# Designing a minibinder for an ATP-binding cassette domain

A surface that mixes oily and charged side chains poses an awkward chemical problem: a binder must cover the first kind without stranding the second away from water. At this site on an ATP-binding cassette domain-containing protein, the target's L52, F87, L104, W107 and L108 share the surface with its D76, R79, R103 and R150.

Target sequence: MDAVSLNDLRCWQGNRPLFAIPHWALPQGEYGLMSGPSGCGKTSLLHCIAGLDSQFSGQLSVNGTALSELGQRGRDRLRGEHIGLIFQDFHLLEGLTVEDNLRLGSWLGGRGQSRAHAMDWLDRLGLSDQARHYPNQLSQGQKQRVAIGRALIHAPKLILADEPTSALDDRNAESVLALLFSEAAGQGASLLVASHDNRIRDQFSHRLALDAYLAEPANRSGQT

Starting binder, a minibinder of 94 residues: QRLRDKIIKLLKELLDADEEELDELIKELGRNLYRFYYESVADSSSDDDGDDDSNRVLERYAKRFYRYVNDDDDDDDDPKLSNIVWILLMLLQR

Backbone model:
Amino acid sequence: MDAVSLNDLRCWQGNRPLFAIPHWALPQGEYGLMSGPSGCGKTSLLHCIAGLDSQFSGQLSVNGTALSELGQRGRDRLRGEHIGLIFQDFHLLEGLTVEDNLRLGSWLGGRGQSRAHAMDWLDRLGLSDQARHYPNQLSQGQKQRVAIGRALIHAPKLILADEPTSALDDRNAESVLALLFSEAAGQGASLLVASHDNRIRDQFSHRLALDAYLAEPANRSGQT
Amino acid sequence: QRLRDKIIKLLKELLDADEEELDELIKELGRNLYRFYYESVADSSSDDDGDDDSNRVLERYAKRFYRYVNDDDDDDDDPKLSNIVWILLMLLQR
Repeated sequence: MDAVSLNDLRCWQGNRPLFAIPHWALPQGEYGLMSGPSGCGKTSLLHCIAGLDSQFSGQLSVNGTALSELGQRGRDRLRGEHIGLIFQDFHLLEGLTVEDNLRLGSWLGGRGQSRAHAMDWLDRLGLSDQARHYPNQLSQGQKQRVAIGRALIHAPKLILADEPTSALDDRNAESVLALLFSEAAGQGASLLVASHDNRIRDQFSHRLALDAYLAEPANRSGQT
Repeated sequence: QRLRDKIIKLLKELLDADEEELDELIKELGRNLYRFYYESVADSSSDDDGDDDSNRVLERYAKRFYRYVNDDDDDDDDPKLSNIVWILLMLLQR
């Protein structure tokens, strides 16, 4: 069964068409890379898959459920129960400790706020000693690990990551990607990474290159 | 700034709240998130409100938070708290 299925999908940004994808799918439990240059619509597509944005036509299904068959409340439940989203700029709340930033993630799925569960996650992230620190006391790699933990603590079945390694040096990028794969495998989750980072490209067996689906300018002379 | 600090304080209270306290905290947080959206986004003086789609997504969810404040009844299994956290993460980065 597919974690994500796109059929005749067209997306817009305002009045500007971004791309048209005849068909693409990511099987459940597998890992995909969505690639393309900056501004080509990677974030927009992730937000559509997460049920946050509806500027698309065609068919978009998540874990076998077509988003068009869901009302707003159904999309909200799908997102809360099944989706973890890792933001490009971490999106850690500077006024909350590391532990509290992570605990917020439990609520993405509508679950309770177990402090012990959050501490188990901090241990797995290698951040137990930073539990009471604030984000501005962390390295970039540490911030990303907190953001990953927050997105995953509610055990989503589909993990969406927007440029998760682009701000990191080679060592941290490798470590973060290894963490993502390890946690996705441990939960039986699917992972879709949007990135233009060439360092990680070869680690994915399913690929969606958005620039191959952009509307091309008509070339009147190009009939050869 | 001051409204952001109030939202953070409410989040800290929510993290430790029991079920009886949640409804009131959710309402207060929704009210303050609605204010934060309008003070931060509209006040940013974006004259070319040229169709920033992410701002319209945020506005739609901010208006939903406002309705949470005014909805006195039923809590069918609506994932209000989940929605609040999702939008907080998108909104407070502004």

All structures and outcomes here are computed predictions, plausible but untested by experiment. Each mutant is compared with the parent, the best design so far. Target residues are written with letter and number, such as W107, and binder residues by position.

## Helix 3 and the polar rim

The first mutant combines Y to I at position 61 with Q to I at position 93. The tyrosine rests on L52 and hydrogen-bonds to Q72 and R79, while the glutamine lies against H91. Binding is predicted to weaken. The pose shifts, position 61 loses steady contact, and position 93 only grazes L93. Isoleucine cannot replace either polar group, but the cost cannot be assigned to one substitution.

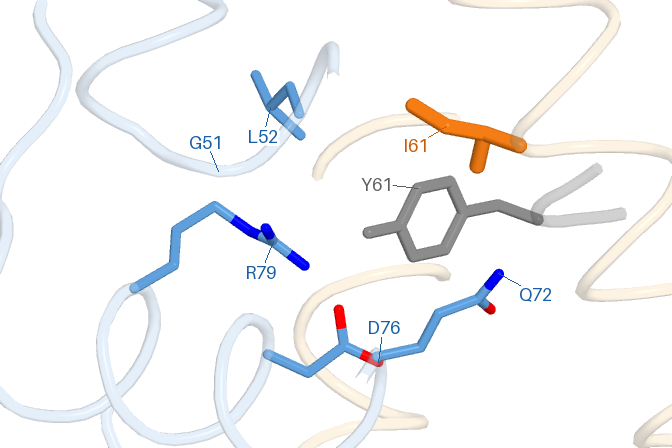
Y to I at position 61 near target L52, Q72 and R79, with the old side chain gray, the new one orange and target residues blue. Throughout, dashed lines are the polar contacts of just the one model drawn; the discussion ignores those that don't recur across predictions.

Next come V to I at position 57, where valine touches L52, and Y to L at position 61, again removing the tyrosine that bonds to Q72 and R79. Modelled affinity stays level, so the parent stands. The isoleucine reaches H47 and D53 as well as L52, while the leucine hardly meets the target. Either the tyrosine's hydrogen bonds are dispensable or gains elsewhere offset them.

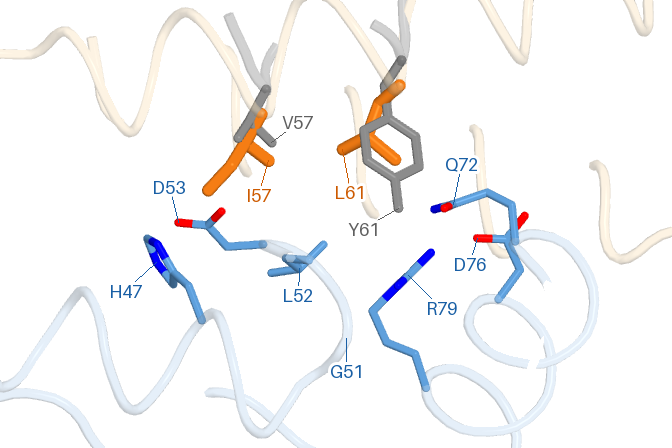
Y to L at position 61 and V to I at position 57, with target H47, L52, D53 and R79.

K to M at position 12 replaces a lysine that lies on L96 and hydrogen-bonds to the G95 backbone. It comes with D to Q at position 76, a loop residue that brushes R73. Predicted affinity is reduced. Methionine keeps the L96 contact but has no side-chain donor for G95, and the glutamine finds no steady partner. Either polar loss may contribute.

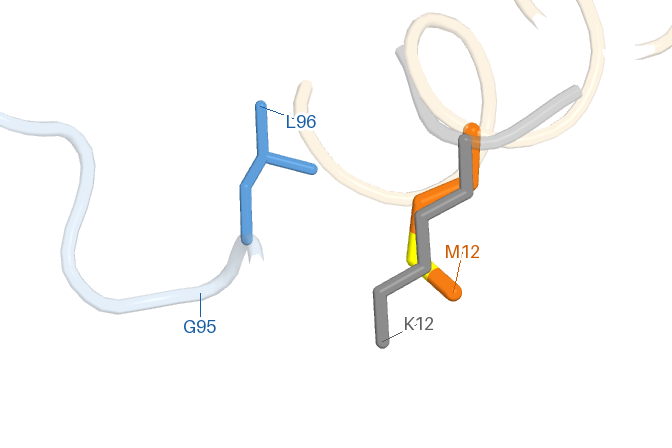
K to M at position 12, beside target G95 and L96.

Another mutant pairs D to G at position 49, which has no steady target contact, with D to R at position 53, which just reaches Q13. The binding prediction is unchanged, and neither is kept. The glycine remains unengaged, while the arginine hydrogen-bonds to S44 and the W12 backbone and forms a salt bridge with D53. Exposed polar groups must shed water to pair, which may limit the benefit.

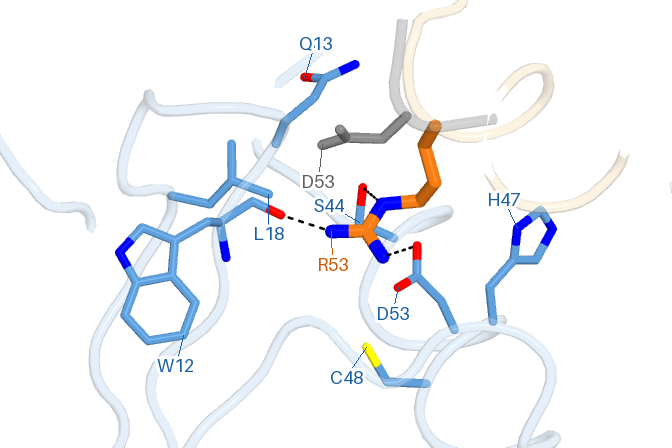
D to R at position 53, with target W12, S44 and D53.

## Helices 1 and 4

Three substitutions arrive together: L to D at position 15, Y to S at position 61 and W to E at position 86. The leucine nestles against D100, R103 and L104, the tyrosine meets L52, Q72 and R79, and the tryptophan covers R79, L85 and L108. Predicted affinity drops sharply, and no reliable bound structure emerges. Putting charges where large nonpolar groups were probably contributes, though no substitution is isolated.

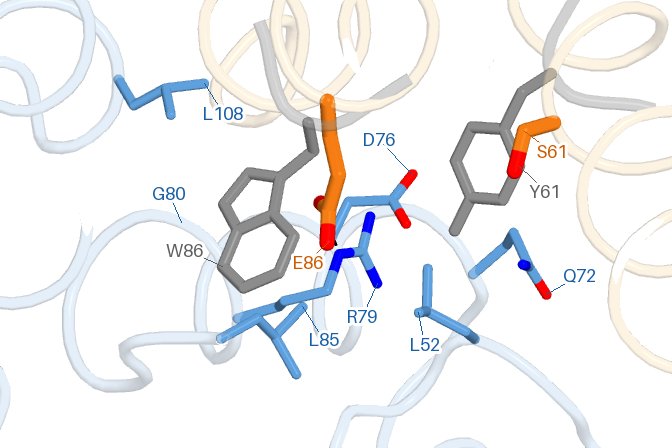
W to E at position 86 and Y to S at position 61, among target L52, R79, L85 and L108.

D to R at position 53, replacing the aspartate near Q13, returns with L to I at position 89, where leucine lies against R150. Expected affinity is essentially unchanged, and the parent stays. The arginine again engages S44 and D53, and the isoleucine touches both F87 and R150. Position 89 seems to tolerate an aliphatic side chain of the same size.

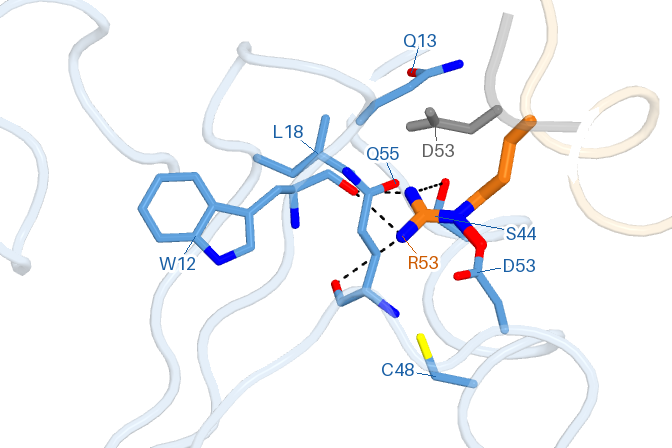
D to R at position 53, with target Q13, S44 and D53.

L to E at position 11 removes a leucine resting on L104, and Q to P at position 93 removes the glutamine beside H91. Binding is predicted to be much weaker, with no trustworthy placement of the binder. A carboxylate suits a leucine surface poorly, and proline lacks the backbone NH that a helix uses, so either could be responsible.

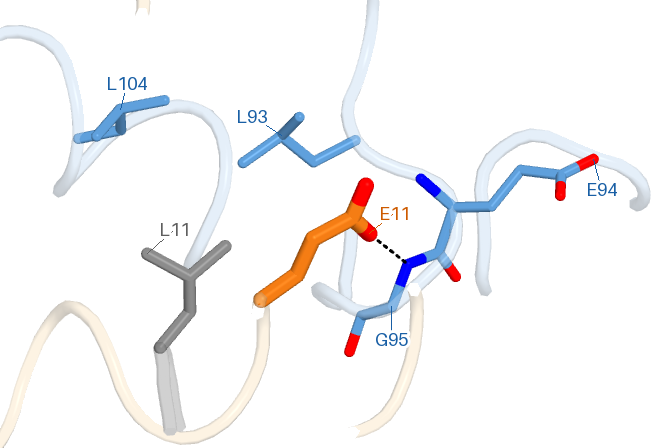
L to E at position 11, near target L93, G95 and L104.

A to Y at position 17, a loop residue with no steady contact, accompanies L to F at position 89, the leucine on R150. Modelled affinity falls steeply. The tyrosine skims Q113, the phenylalanine still meets R150, and position 8 loses L96. These modest changes do not explain so large a drop, although added bulk may strain the fit.

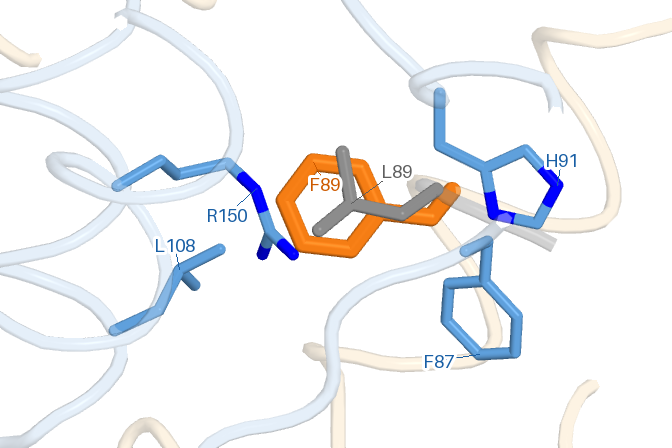
L to F at position 89, with target F87, H91, L108 and R150.

## Around target L52

D to R at position 53 now joins V to I at position 57, replacing the residues that brush Q13 and touch L52. Predicted affinity improves, and this mutant becomes the parent. The arginine lies against T43 and hydrogen-bonds to S44, the isoleucine meets H47, and positions 26 and 86 gain contact with W107. Both substitutions appear earlier in neutral mutants, so they may cooperate, or their earlier partners may mask a benefit.

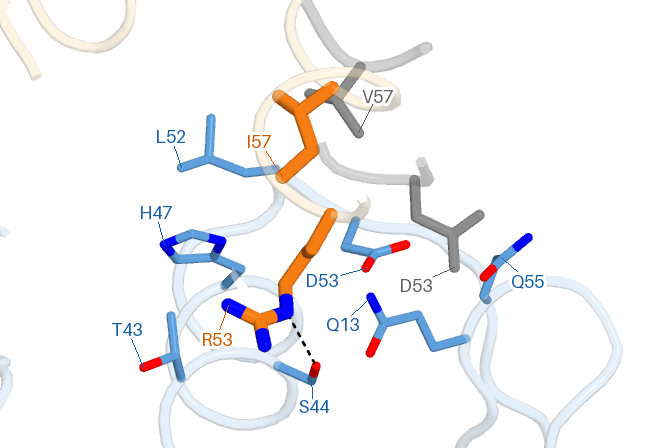
D to R at position 53 and V to I at position 57, with target T43, S44, H47 and L52.

I to E at position 87 alone replaces an isoleucine lying on L52 and R79. The prediction is for weaker binding. Glutamate keeps the L52 contact and forms a salt bridge with R79, but it also sits close to the negative D76. Repulsion and the cost of holding a charge against leucine probably outweigh the new ion pair.

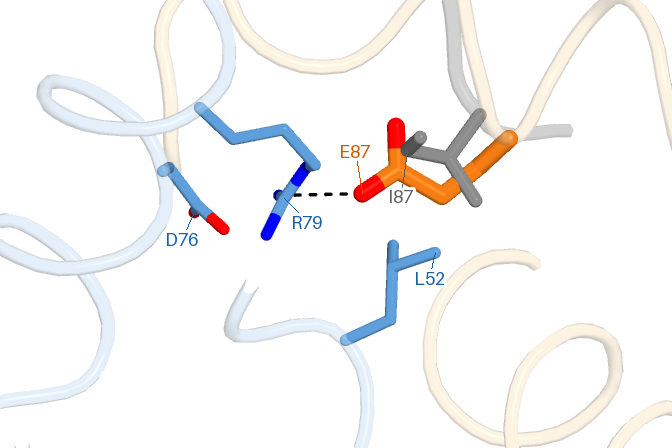
I to E at position 87, with target L52, D76 and R79.

## Target W107 and the surrounding leucines

L to F at position 15 enlarges the residue against D100, R103 and L104, while L to W at position 29 enlarges one touching W107. Expected affinity plunges, and no dependable bound arrangement is found. The substitutions are both hydrophobic, so crowding is a plausible cause, either at the interface or between the binder's own helices.

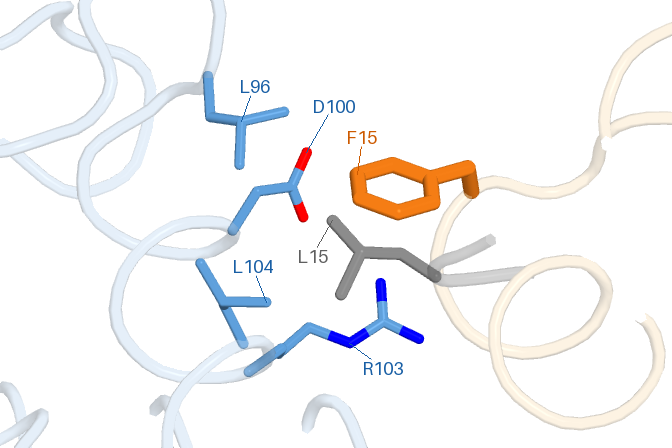
L to F at position 15, with target D100, R103 and L104.

V to I at position 85 adds one carbon to a side chain touching W107. Modelled affinity rises, and the substitution passes into a new parent. Isoleucine contacts L104 and L108, while position 11 regains L104 and position 22 meets W107. With no other substitution present, the credit belongs here, probably because the longer side chain fills the space beside the leucines better.

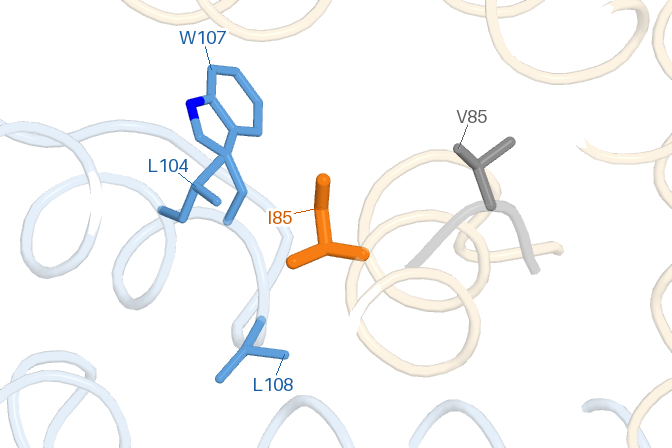
V to I at position 85 near target L104, W107 and L108, with the old binder laid onto the new pose.

Three leucines now change: L to M at position 15, L to F at position 81 and L to E at position 89. They touch, respectively, the D100, R103 and L104 group, W107, and a pocket of F87, L93, L108 and R150. Binding is predicted to weaken greatly. Methionine adds W107 and phenylalanine adds L108, while glutamate forms a salt bridge with R150 but loses L93, L108 and a backbone hydrogen bond to H91. Burying that charge is a likely cost, though the other substitutions may share the blame.

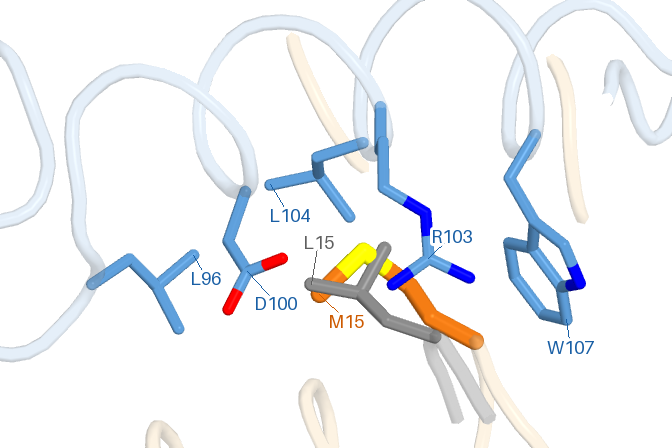
L to M at position 15, with target D100, R103, L104 and W107.

G to Q at position 50, a loop residue without steady contact, comes with L to F at position 92, which rests on L93. Computed affinity goes down. The glutamine finds no partner and the phenylalanine still touches L93, so the local contacts offer little explanation. Lost loop flexibility or an ill-fitting ring might matter.

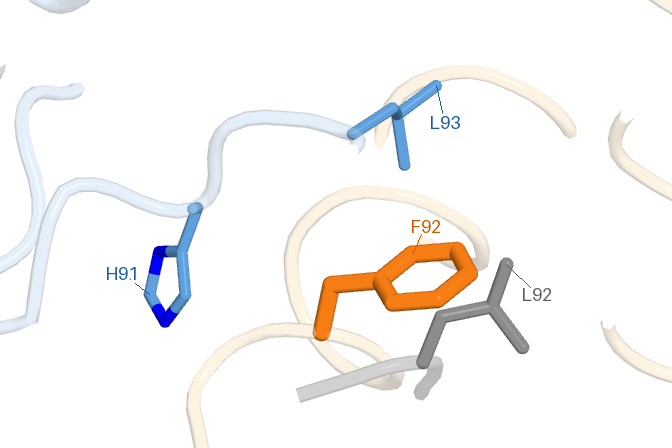
L to F at position 92, beside target H91 and L93.

## The edges of the interface

This mutant carries R to Q at position 56, R to H at position 60 and D to N at position 75. The arginines hydrogen-bond to Q55 and the L52 backbone, respectively, and the aspartate pairs with R73. Predicted affinity improves, and all three enter the parent. Glutamine keeps the Q55 bond, histidine only skims Q72, and asparagine loses contact. Meanwhile position 53 gains Q55 and position 85 gains W107. Shedding charges may help neighbours settle, but no single substitution can be credited.

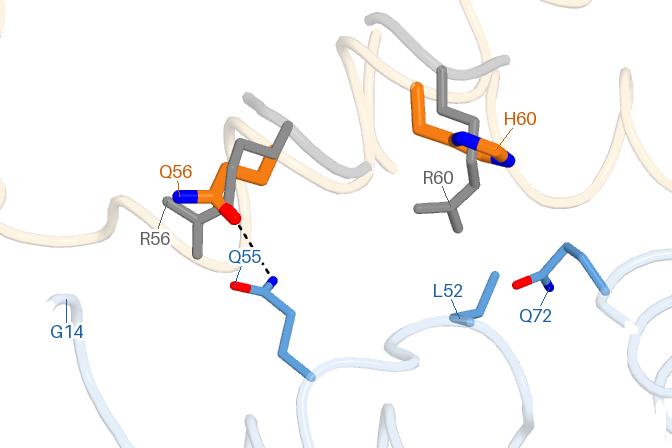
R to Q at position 56 and R to H at position 60, with target L52, Q55 and Q72.

N to A at position 55, which has no steady contact, is combined with Q to A at position 93, next to H91. Binding is expected to weaken, so the parent is retained. Position 55 stays unengaged, position 93 still touches H91, and position 86 loses G84. The cause is unclear, although every mutant that replaces the glutamine at position 93 fares worse than its parent.

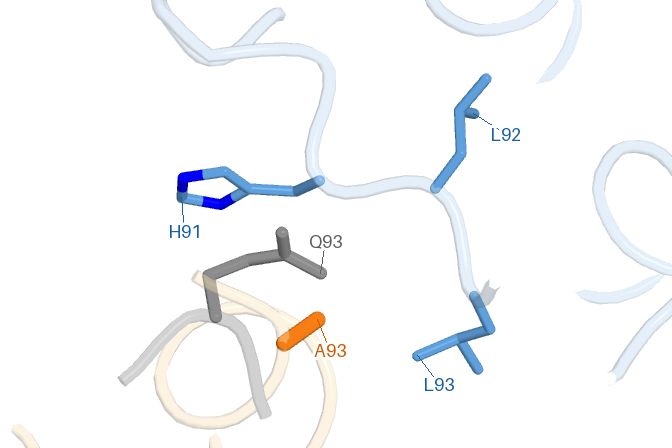
Q to A at position 93, with target H91, L92 and L93.

## The whole interface

The best design carries R at position 53, Q at 56, I at 57, H at 60, N at 75 and I at 85. It is predicted to bind far better than the starting binder, with a confidently modelled interface.

Final sequence: QRLRDKIIKLLKELLDADEEELDELIKELGRNLYRFYYESVADSSSDDDGDDRSNQILEHYAKRFYRYVNDDDDNDDDPKLSNIIWILLMLLQR

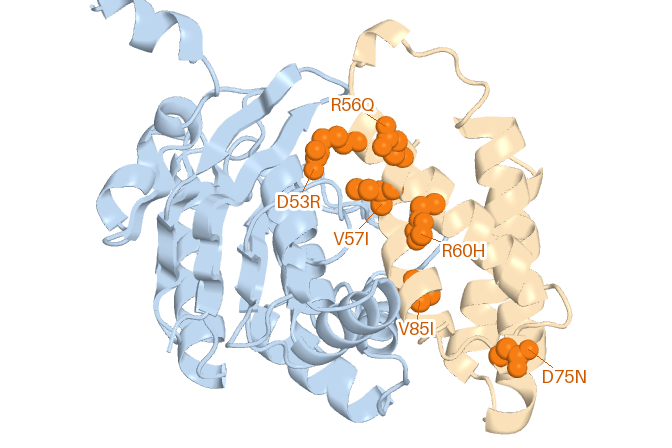
The final complex, with the target pale blue, the binder pale orange and side chains that differ from the start as orange spheres.

The predictions favor a closely fitted nonpolar core. Binder leucines at positions 11, 15 and 81 and isoleucine at 85 cover the target's L104, W107 and L108. Tryptophan at 86 spans R79, L85 and L108, while a leucine-sized aliphatic residue at 89 fits against F87 and R150. The clearest preferences, from single substitutions, are isoleucine over valine at 85 and over glutamate at 87.

Around that core, the predictions favor arginine at 53, facing target S44 and D53, together with isoleucine at 57. They also support neutral polar residues at 56, 60 and 75 as a set and, more tentatively, keeping lysine at 12 and glutamine at 93. They argue against acidic side chains in the nonpolar contacts, even where a target arginine offers a salt bridge, and against swapping fitted leucines for aromatic rings, though those swaps are only tested alongside other changes.